# Mutating a minibinder against a DUF177 domain-containing protein

The binder covered a β-sheet surface on its target, a DUF177 domain-containing protein, where hydrophobic side chains lay among charged ones beside a loop and a helix.

Target sequence: MAQRTDSYDIGRLGLTSGEGRRVDLEVHVEPFEYGGSTYGVQPELVPLRLDISRTTGDGWALRMRFAAQVDGPCMRCLDPASPTFDVDSYEVHQPGAGDADLLSPYMGEELDVAGWARDALALALPAQIKCRPDCAGLCPKCGANLNEDPDHAHEAEPDPRWAKLSELKFD

Starting binder sequence: DNPIFIPYIFEEDGKYYLNVFVILEFKGKRYRAYIKIKEVEEGAKPELTEEIKKEALRKAKEILQ

Here is the predicted structure of the unmutated complex.
Amino acid sequence: MAQRTDSYDIGRLGLTSGEGRRVDLEVHVEPFEYGGSTYGVQPELVPLRLDISRTTGDGWALRMRFAAQVDGPCMRCLDPASPTFDVDSYEVHQPGAGDADLLSPYMGEELDVAGWARDALALALPAQIKCRPDCAGLCPKCGANLNEDPDHAHEAEPDPRWAKLSELKFD
Amino acid sequence: DNPIFIPYIFEEDGKYYLNVFVILEFKGKRYRAYIKIKEVEEGAKPELTEEIKKEALRKAKEILQ
């Protein structure tokens, strides 16, 4: 059974203002819904670098960096897609900032590393998750995968109806 | 309204950088920016001078343009 670190007690580091610490963690990122499909994250335990800086006034500046593979259907051709995304996310938690507290939603008794990693990955995703950047998608007439047959021609295109399209004539 | 500035220091590749987190309001919307300002020595305090505030704000506005 793989072990994981879902939260981290940064308060026990004993840091004073201007001091920082880099911590290497492993986190499990739960599968998520995106574009109507379910996507999984690999590896099961994602290596993650957390940079922690103590601000003035009992606050924290945090930076999270990791790479994760997202597994699920290509949004263009429906073949399996397994692209890798790099995440570089910042958080600031500063009680007493200005007229009100500036509080990170991930700071409770401990830093919610897993929740932050999941949200940060979701924000880093492209509009479409694709098997390849130049995916040609599916033929709108028959559903053929155009990446496997880029010169695909619908069997109905040689018929007289299709031959007349170039002449602006249609039945 | 008055921008909020929060200075902090991060290490990158053995070097230390002063950064400023900026919150500013413009036409009723809040914008957040993470601005790298300059390299500093290890052990430096995250100081916030008026010159650093001006630089952070200028860079934040460039990002938001």

The 65-residue binder laid its first strand across target Ser53, Ala61 and Arg63, while its second faced target Val92 and Leu102. All structures and outcomes here were computed, and none was tested experimentally. Each variant was compared with the reference, the best design up to that point, and only improvements were carried forward.

## I6W

Applied to the starting design, I6W was predicted to disfavor binding strongly. Ile6, in the binder's first strand, had rested against target Thr55, Val92 and Gln94. The variant could not be placed reliably, suggesting that tryptophan was too bulky here.

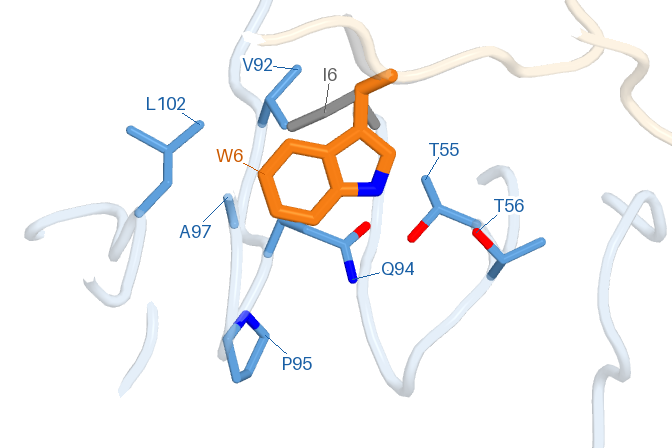
I6W laid onto the earlier pose, with the old side chain gray, the new one orange, and target residues including Thr55, Val92 and Gln94 blue. These views use one predicted model apiece and draw its polar contacts as dashes; a bond that most other predictions lack is treated as absent in the text.

## P7R

Predicted affinity fell steeply with P7R. Binder Pro7 had only grazed target Thr55, yet no dependable complex emerged without it. So slight a contact does not explain the loss; proline may have shaped the first strand.

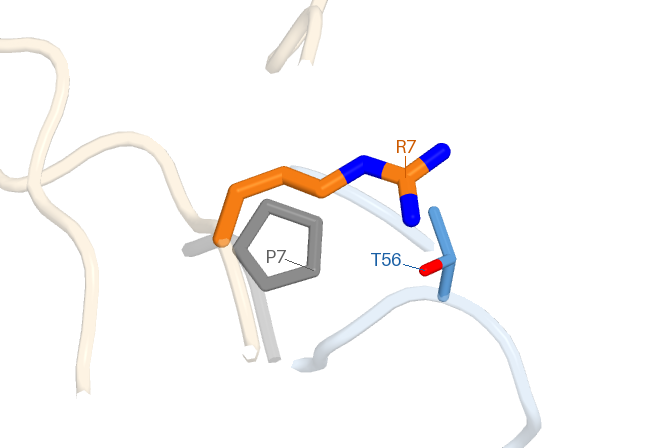
P7R beside target Thr56.

## I23S

With I23S in place, the binder was expected to outbind the reference. Contact between this second-strand position and target Leu102 became marginal. Elsewhere, binder Ile6 left target Val92, and binder Glu11 no longer lay near target Asp51, perhaps easing repulsion between the acids. I23S was carried forward.

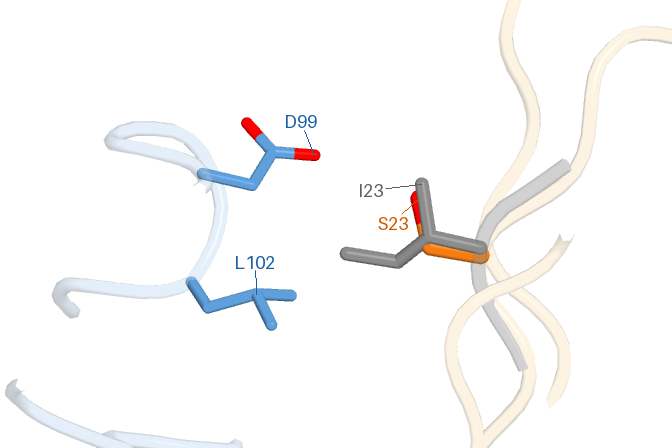
I23S with target Asp99 and Leu102.

## I4N

Modelled binding was essentially unaltered by I4N. The first-strand asparagine kept contact with target Leu102 and hydrogen-bonded to target Asp99, while binder Ser23 and Arg30 engaged target Asp101. The cost of stripping water from polar groups may have offset these gains.

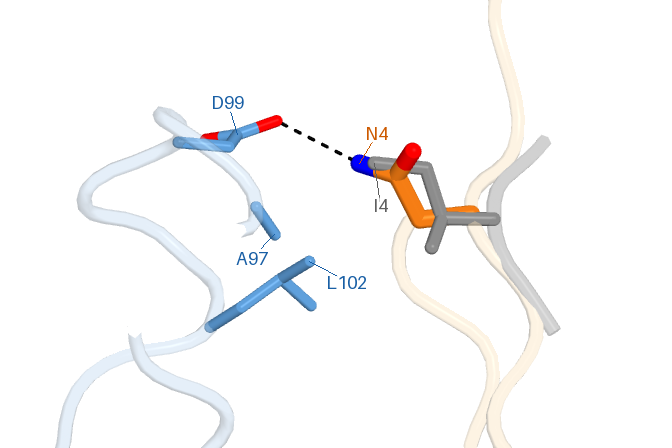
I4N with target Ala97, Asp99 and Leu102.

## Y34D

Y34D heavily disfavored binding in the prediction. Tyr34, in the binder's third strand, had leaned on target Tyr90, and with aspartate the binding mode became uncertain. A short, charged side chain probably could not replace the aromatic contact.

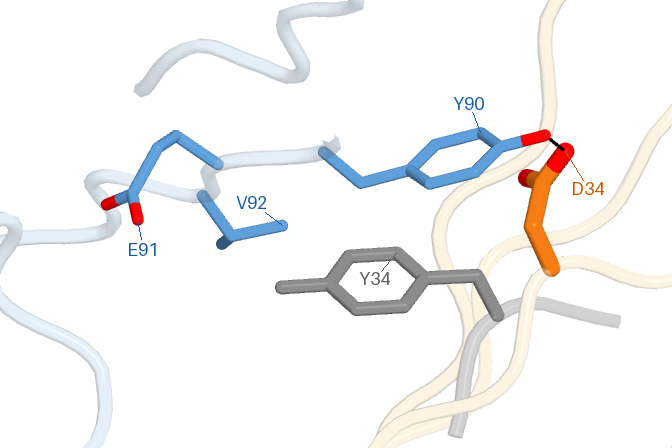
Y34D with target Tyr90, Glu91 and Val92.

## I9V+A44F

I9V+A44F roughly retained the reference's predicted affinity. Binder Val9 preserved the backbone hydrogen bond to target Ser53, consistent with valine and isoleucine both suiting strands. In a binder loop, Phe44 merely brushed target Gly18, as alanine had.

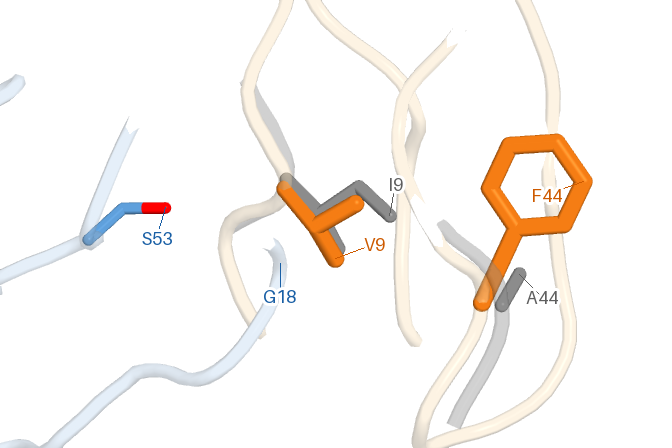
I9V+A44F with target Gly18 and Ser53.

## E12K

With E12K, the binder was predicted to fall far short of the reference. First-strand Glu12 had formed a salt bridge with target Arg63, and the variant found no convincing placement. Lysine presumably turned that attraction into repulsion.

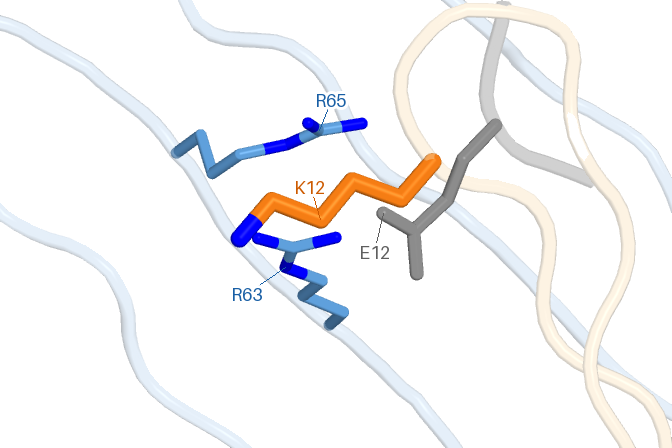
E12K with target Arg63 and Arg65.

## Y8W

Computed binding was severely impaired by Y8W. The first-strand tryptophan kept tyrosine's contacts with target Ser53 and Ala61 and also reached Tyr90. However, binder Phe10 lost target Ile52, Ser53 and Ala61, suggesting that the larger ring displaced its neighbor.

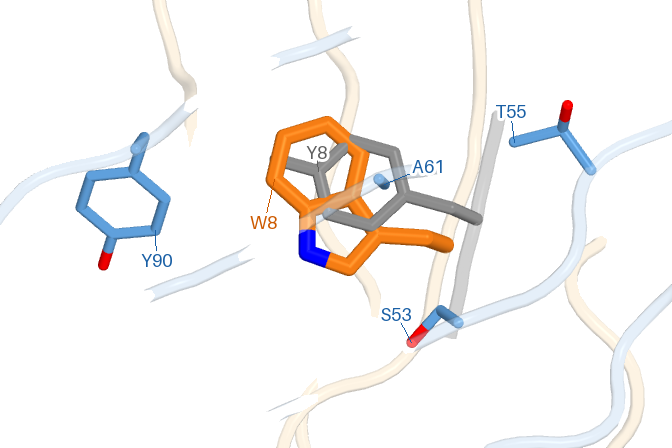
Y8W with target Ser53, Ala61 and Tyr90.

## R32L

Applied to the reference, R32L was predicted to disfavor binding sharply. Third-strand Arg32 had skimmed target Val92 and Leu102, whereas leucine made no lasting contact, and binder Phe10 lost target Ile52. These modest changes did not readily explain so large a drop.

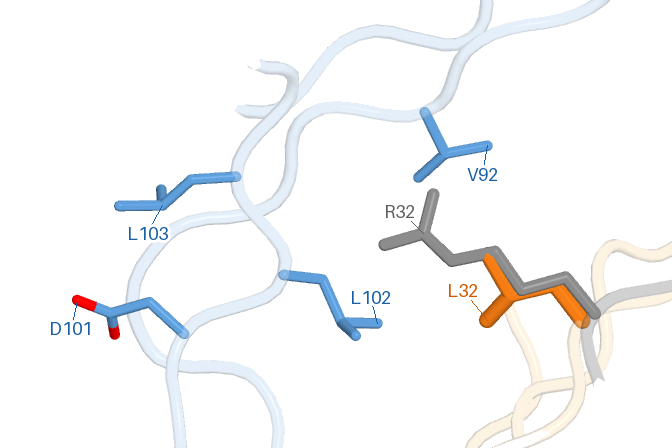
R32L with target Val92, Asp101 and Leu102.

## F21L+P46K

Predicted affinity was greatly diminished by F21L+P46K. Binder Phe21, in the second strand, had covered target Val92 and Leu102, and binder Pro46, in a loop, had sat against target Gly18. No trustworthy complex remained, and the mutations' effects could not be separated.

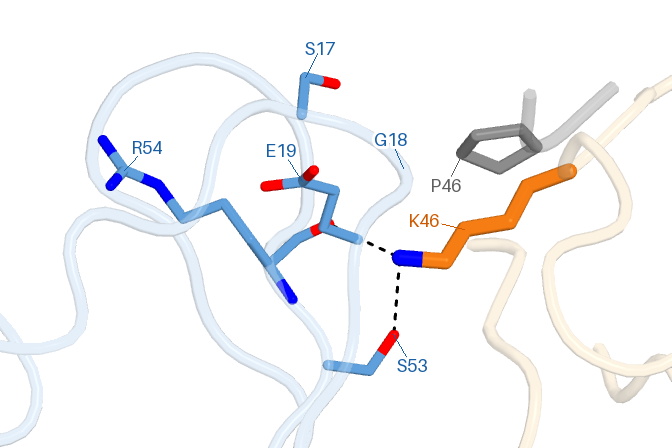
P46K with target Ser17, Gly18 and Glu19.

## F21A

With F21A in place, the binder was predicted to outbind the reference. Alanine kept target Val92 but gave up Leu102. Binder Ile6 now reached both, and binder Arg32 hydrogen-bonded to the Val92 backbone, so removing the ring may have let neighboring residues settle closer. F21A joined I23S in the reference.

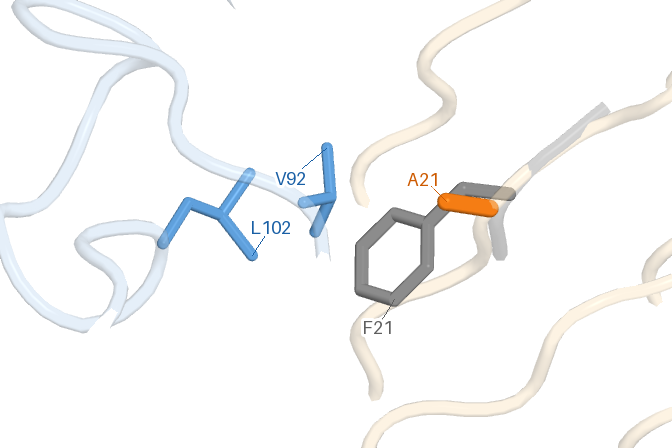
F21A with target Val92 and Leu102.

## P46Y

Modelled binding suffered badly with P46Y. The binder's loop residue lost its contact with target Gly18 and only just reached target Thr56. Compact, rigid proline probably fitted against glycine in a way that longer side chains could not.

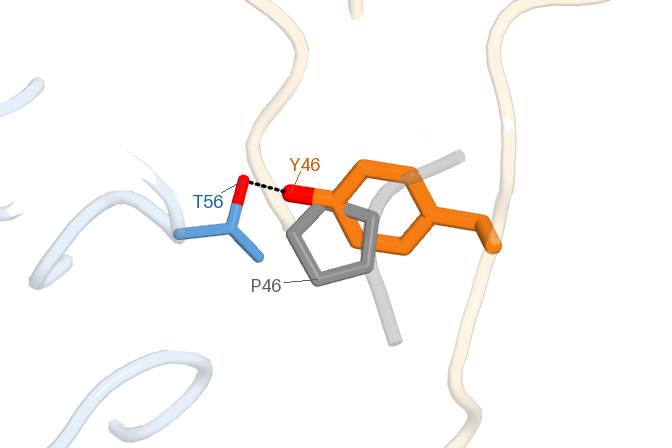
P46Y near target Thr56, with the old binder laid onto the new pose.

## I9G

I9G strongly disfavored predicted binding. Its backbone hydrogen bond to target Ser53 survived, but binder Glu11 lost a backbone hydrogen bond to target Arg22 and again approached target Asp51. Flexible glycine may have loosened a strand that isoleucine or valine held extended.

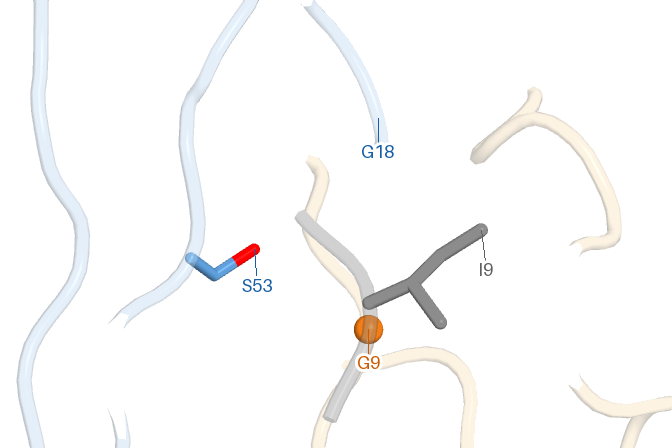
I9G with target Gly18 and Ser53.

## A21P+R32Q

Computed affinity dropped far below the reference with A21P+R32Q. Binder Ala21 had touched target Val92, and binder Arg32 had hydrogen-bonded to the target backbone at Val92, Asp101 and Leu103. The variant had no reliable placement. Proline may have distorted the second strand, glutamine may have lacked reach, or both.

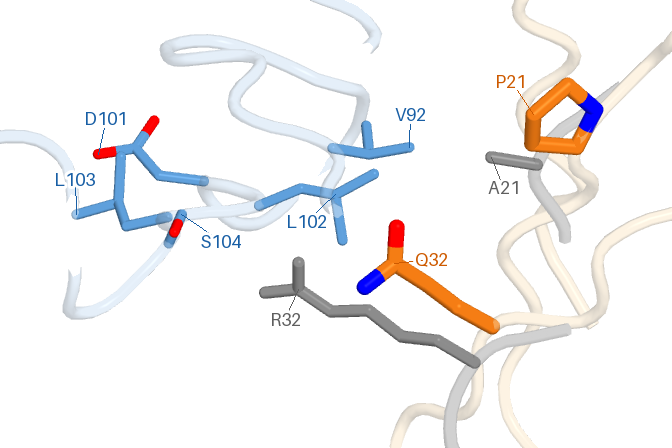
A21P+R32Q with target Val92, Asp101, Leu102 and Leu103.

## F10P

With F10P, the binder was expected to underperform the reference by a wide margin. Binder Phe10 had spanned target Asp51 to Ser53, Ala61 to Arg63, and Tyr90. Proline lacks both the aromatic ring and the backbone NH used in strand pairing, which probably explains why no credible complex was found.

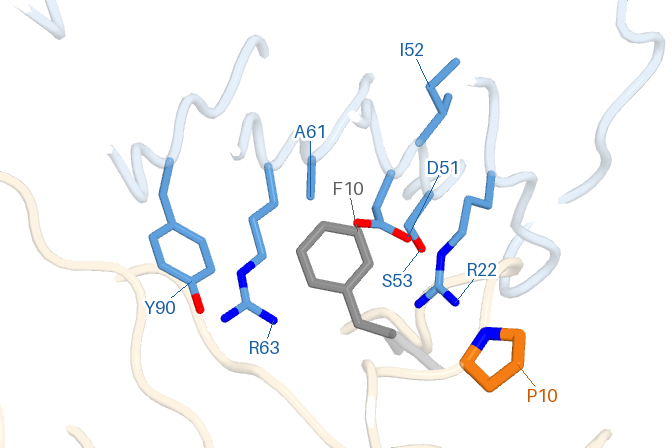
F10P laid onto the earlier pose, with target residues including Asp51, Ala61, Arg63 and Tyr90.

## E42K

Predicted binding was about the same with E42K. Neither side chain at this binder loop position made persistent contact with the target, which likely explains why the charge reversal was tolerated.

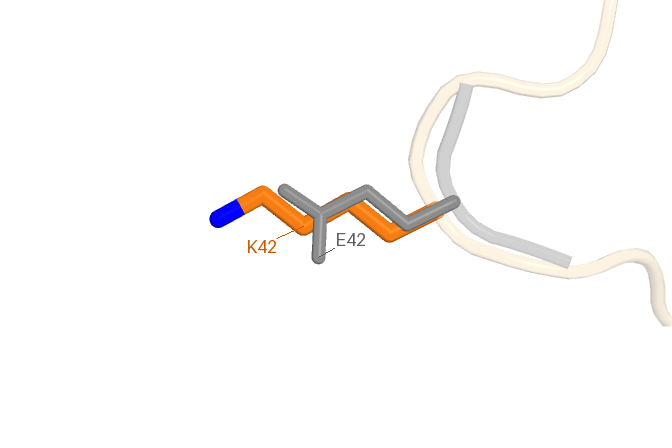
E42K, with no target residue close enough to draw.

## I6V+R32K

Applied to the reference, I6V+R32K was predicted to favor binding. Binder Val6 kept target Thr55, Val92 and Gln94 but released Leu102. Binder Lys32 let go of target Val92 and Leu103 while retaining Leu102 and the hydrogen bond to the Asp101 backbone. Binder Ser23 gained a hydrogen bond to target Asp99. The smaller side chains may have eased the fit, though neither could be credited alone. Both were carried forward.

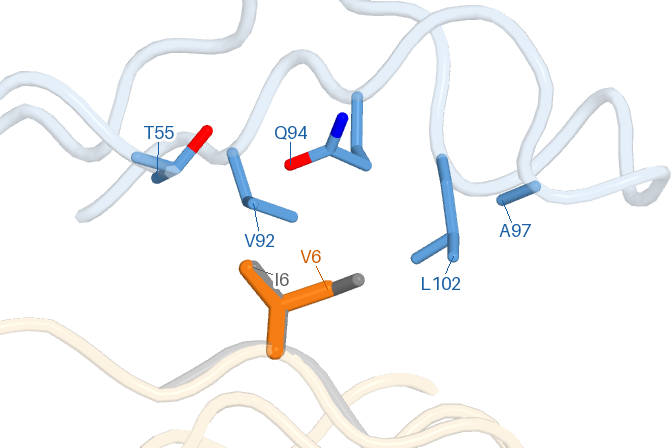
I6V with target Thr55, Val92, Gln94 and Leu102.

## Y8H+A21L

Predicted affinity diminished with Y8H+A21L. Binder His8 and Leu21 still met target Ala61 and Val92, respectively, but binder Ile4 and Ser23 lost target Asp99, and binder Phe10 lost target Ile52. Renewed bulk at position 21 may have pushed the surfaces apart, although histidine could equally have contributed.

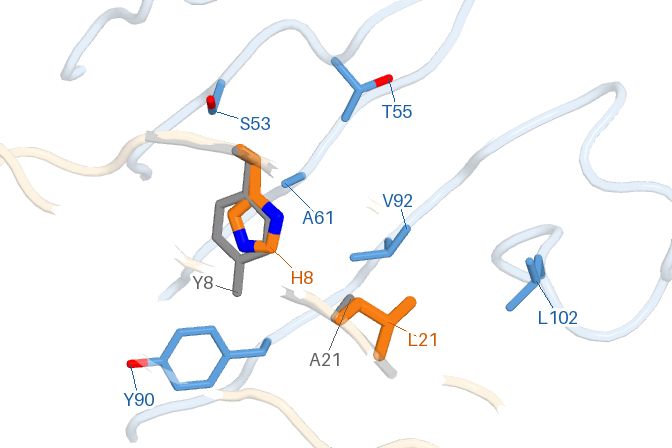
Y8H+A21L with target Ala61, Tyr90, Val92 and Leu102.

## The final design and what the target favored

The best design carried I6V+F21A+I23S+R32K. It was predicted to bind far better than the starting design, with a confidently modelled interface.

Final binder sequence: DNPIFVPYIFEEDGKYYLNVAVSLEFKGKRYKAYIKIKEVEEGAKPELTEEIKKEALRKAKEILQ

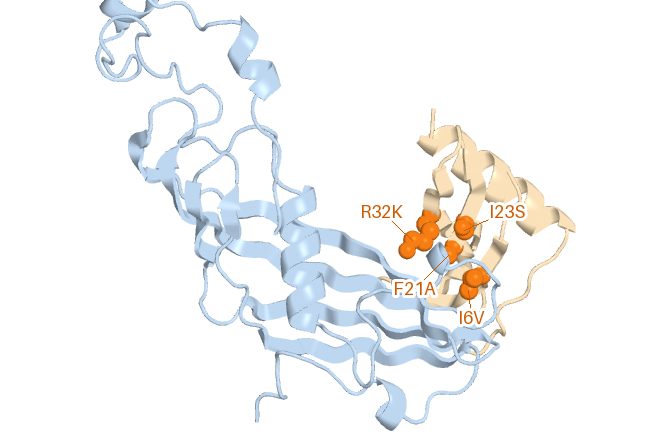
The final complex, with the target pale blue, the binder pale orange, and side chains that differ from the start as orange spheres.

The predictions favored an interface carried by the binder's first strand: a compact hydrophobic residue at position 6, tyrosine at 8, a β-branched residue at 9, phenylalanine at 10, and an acid at 12 facing target Arg63. Around this strand, they favored small side chains at binder positions 21 and 23, a long basic one at 32 reaching the target backbone at Asp101, and tyrosine at 34 against target Tyr90.

They argued against tryptophan at binder positions 6 or 8, glycine at 9, proline at 10, lysine at 12, leucine at 32, aspartate at 34, and replacing Pro7 or Pro46. Overall, the modelled target preferred a binder that kept its aromatic contacts around target Ala61 and Tyr90 while presenting less bulk toward target Val92 and Leu102.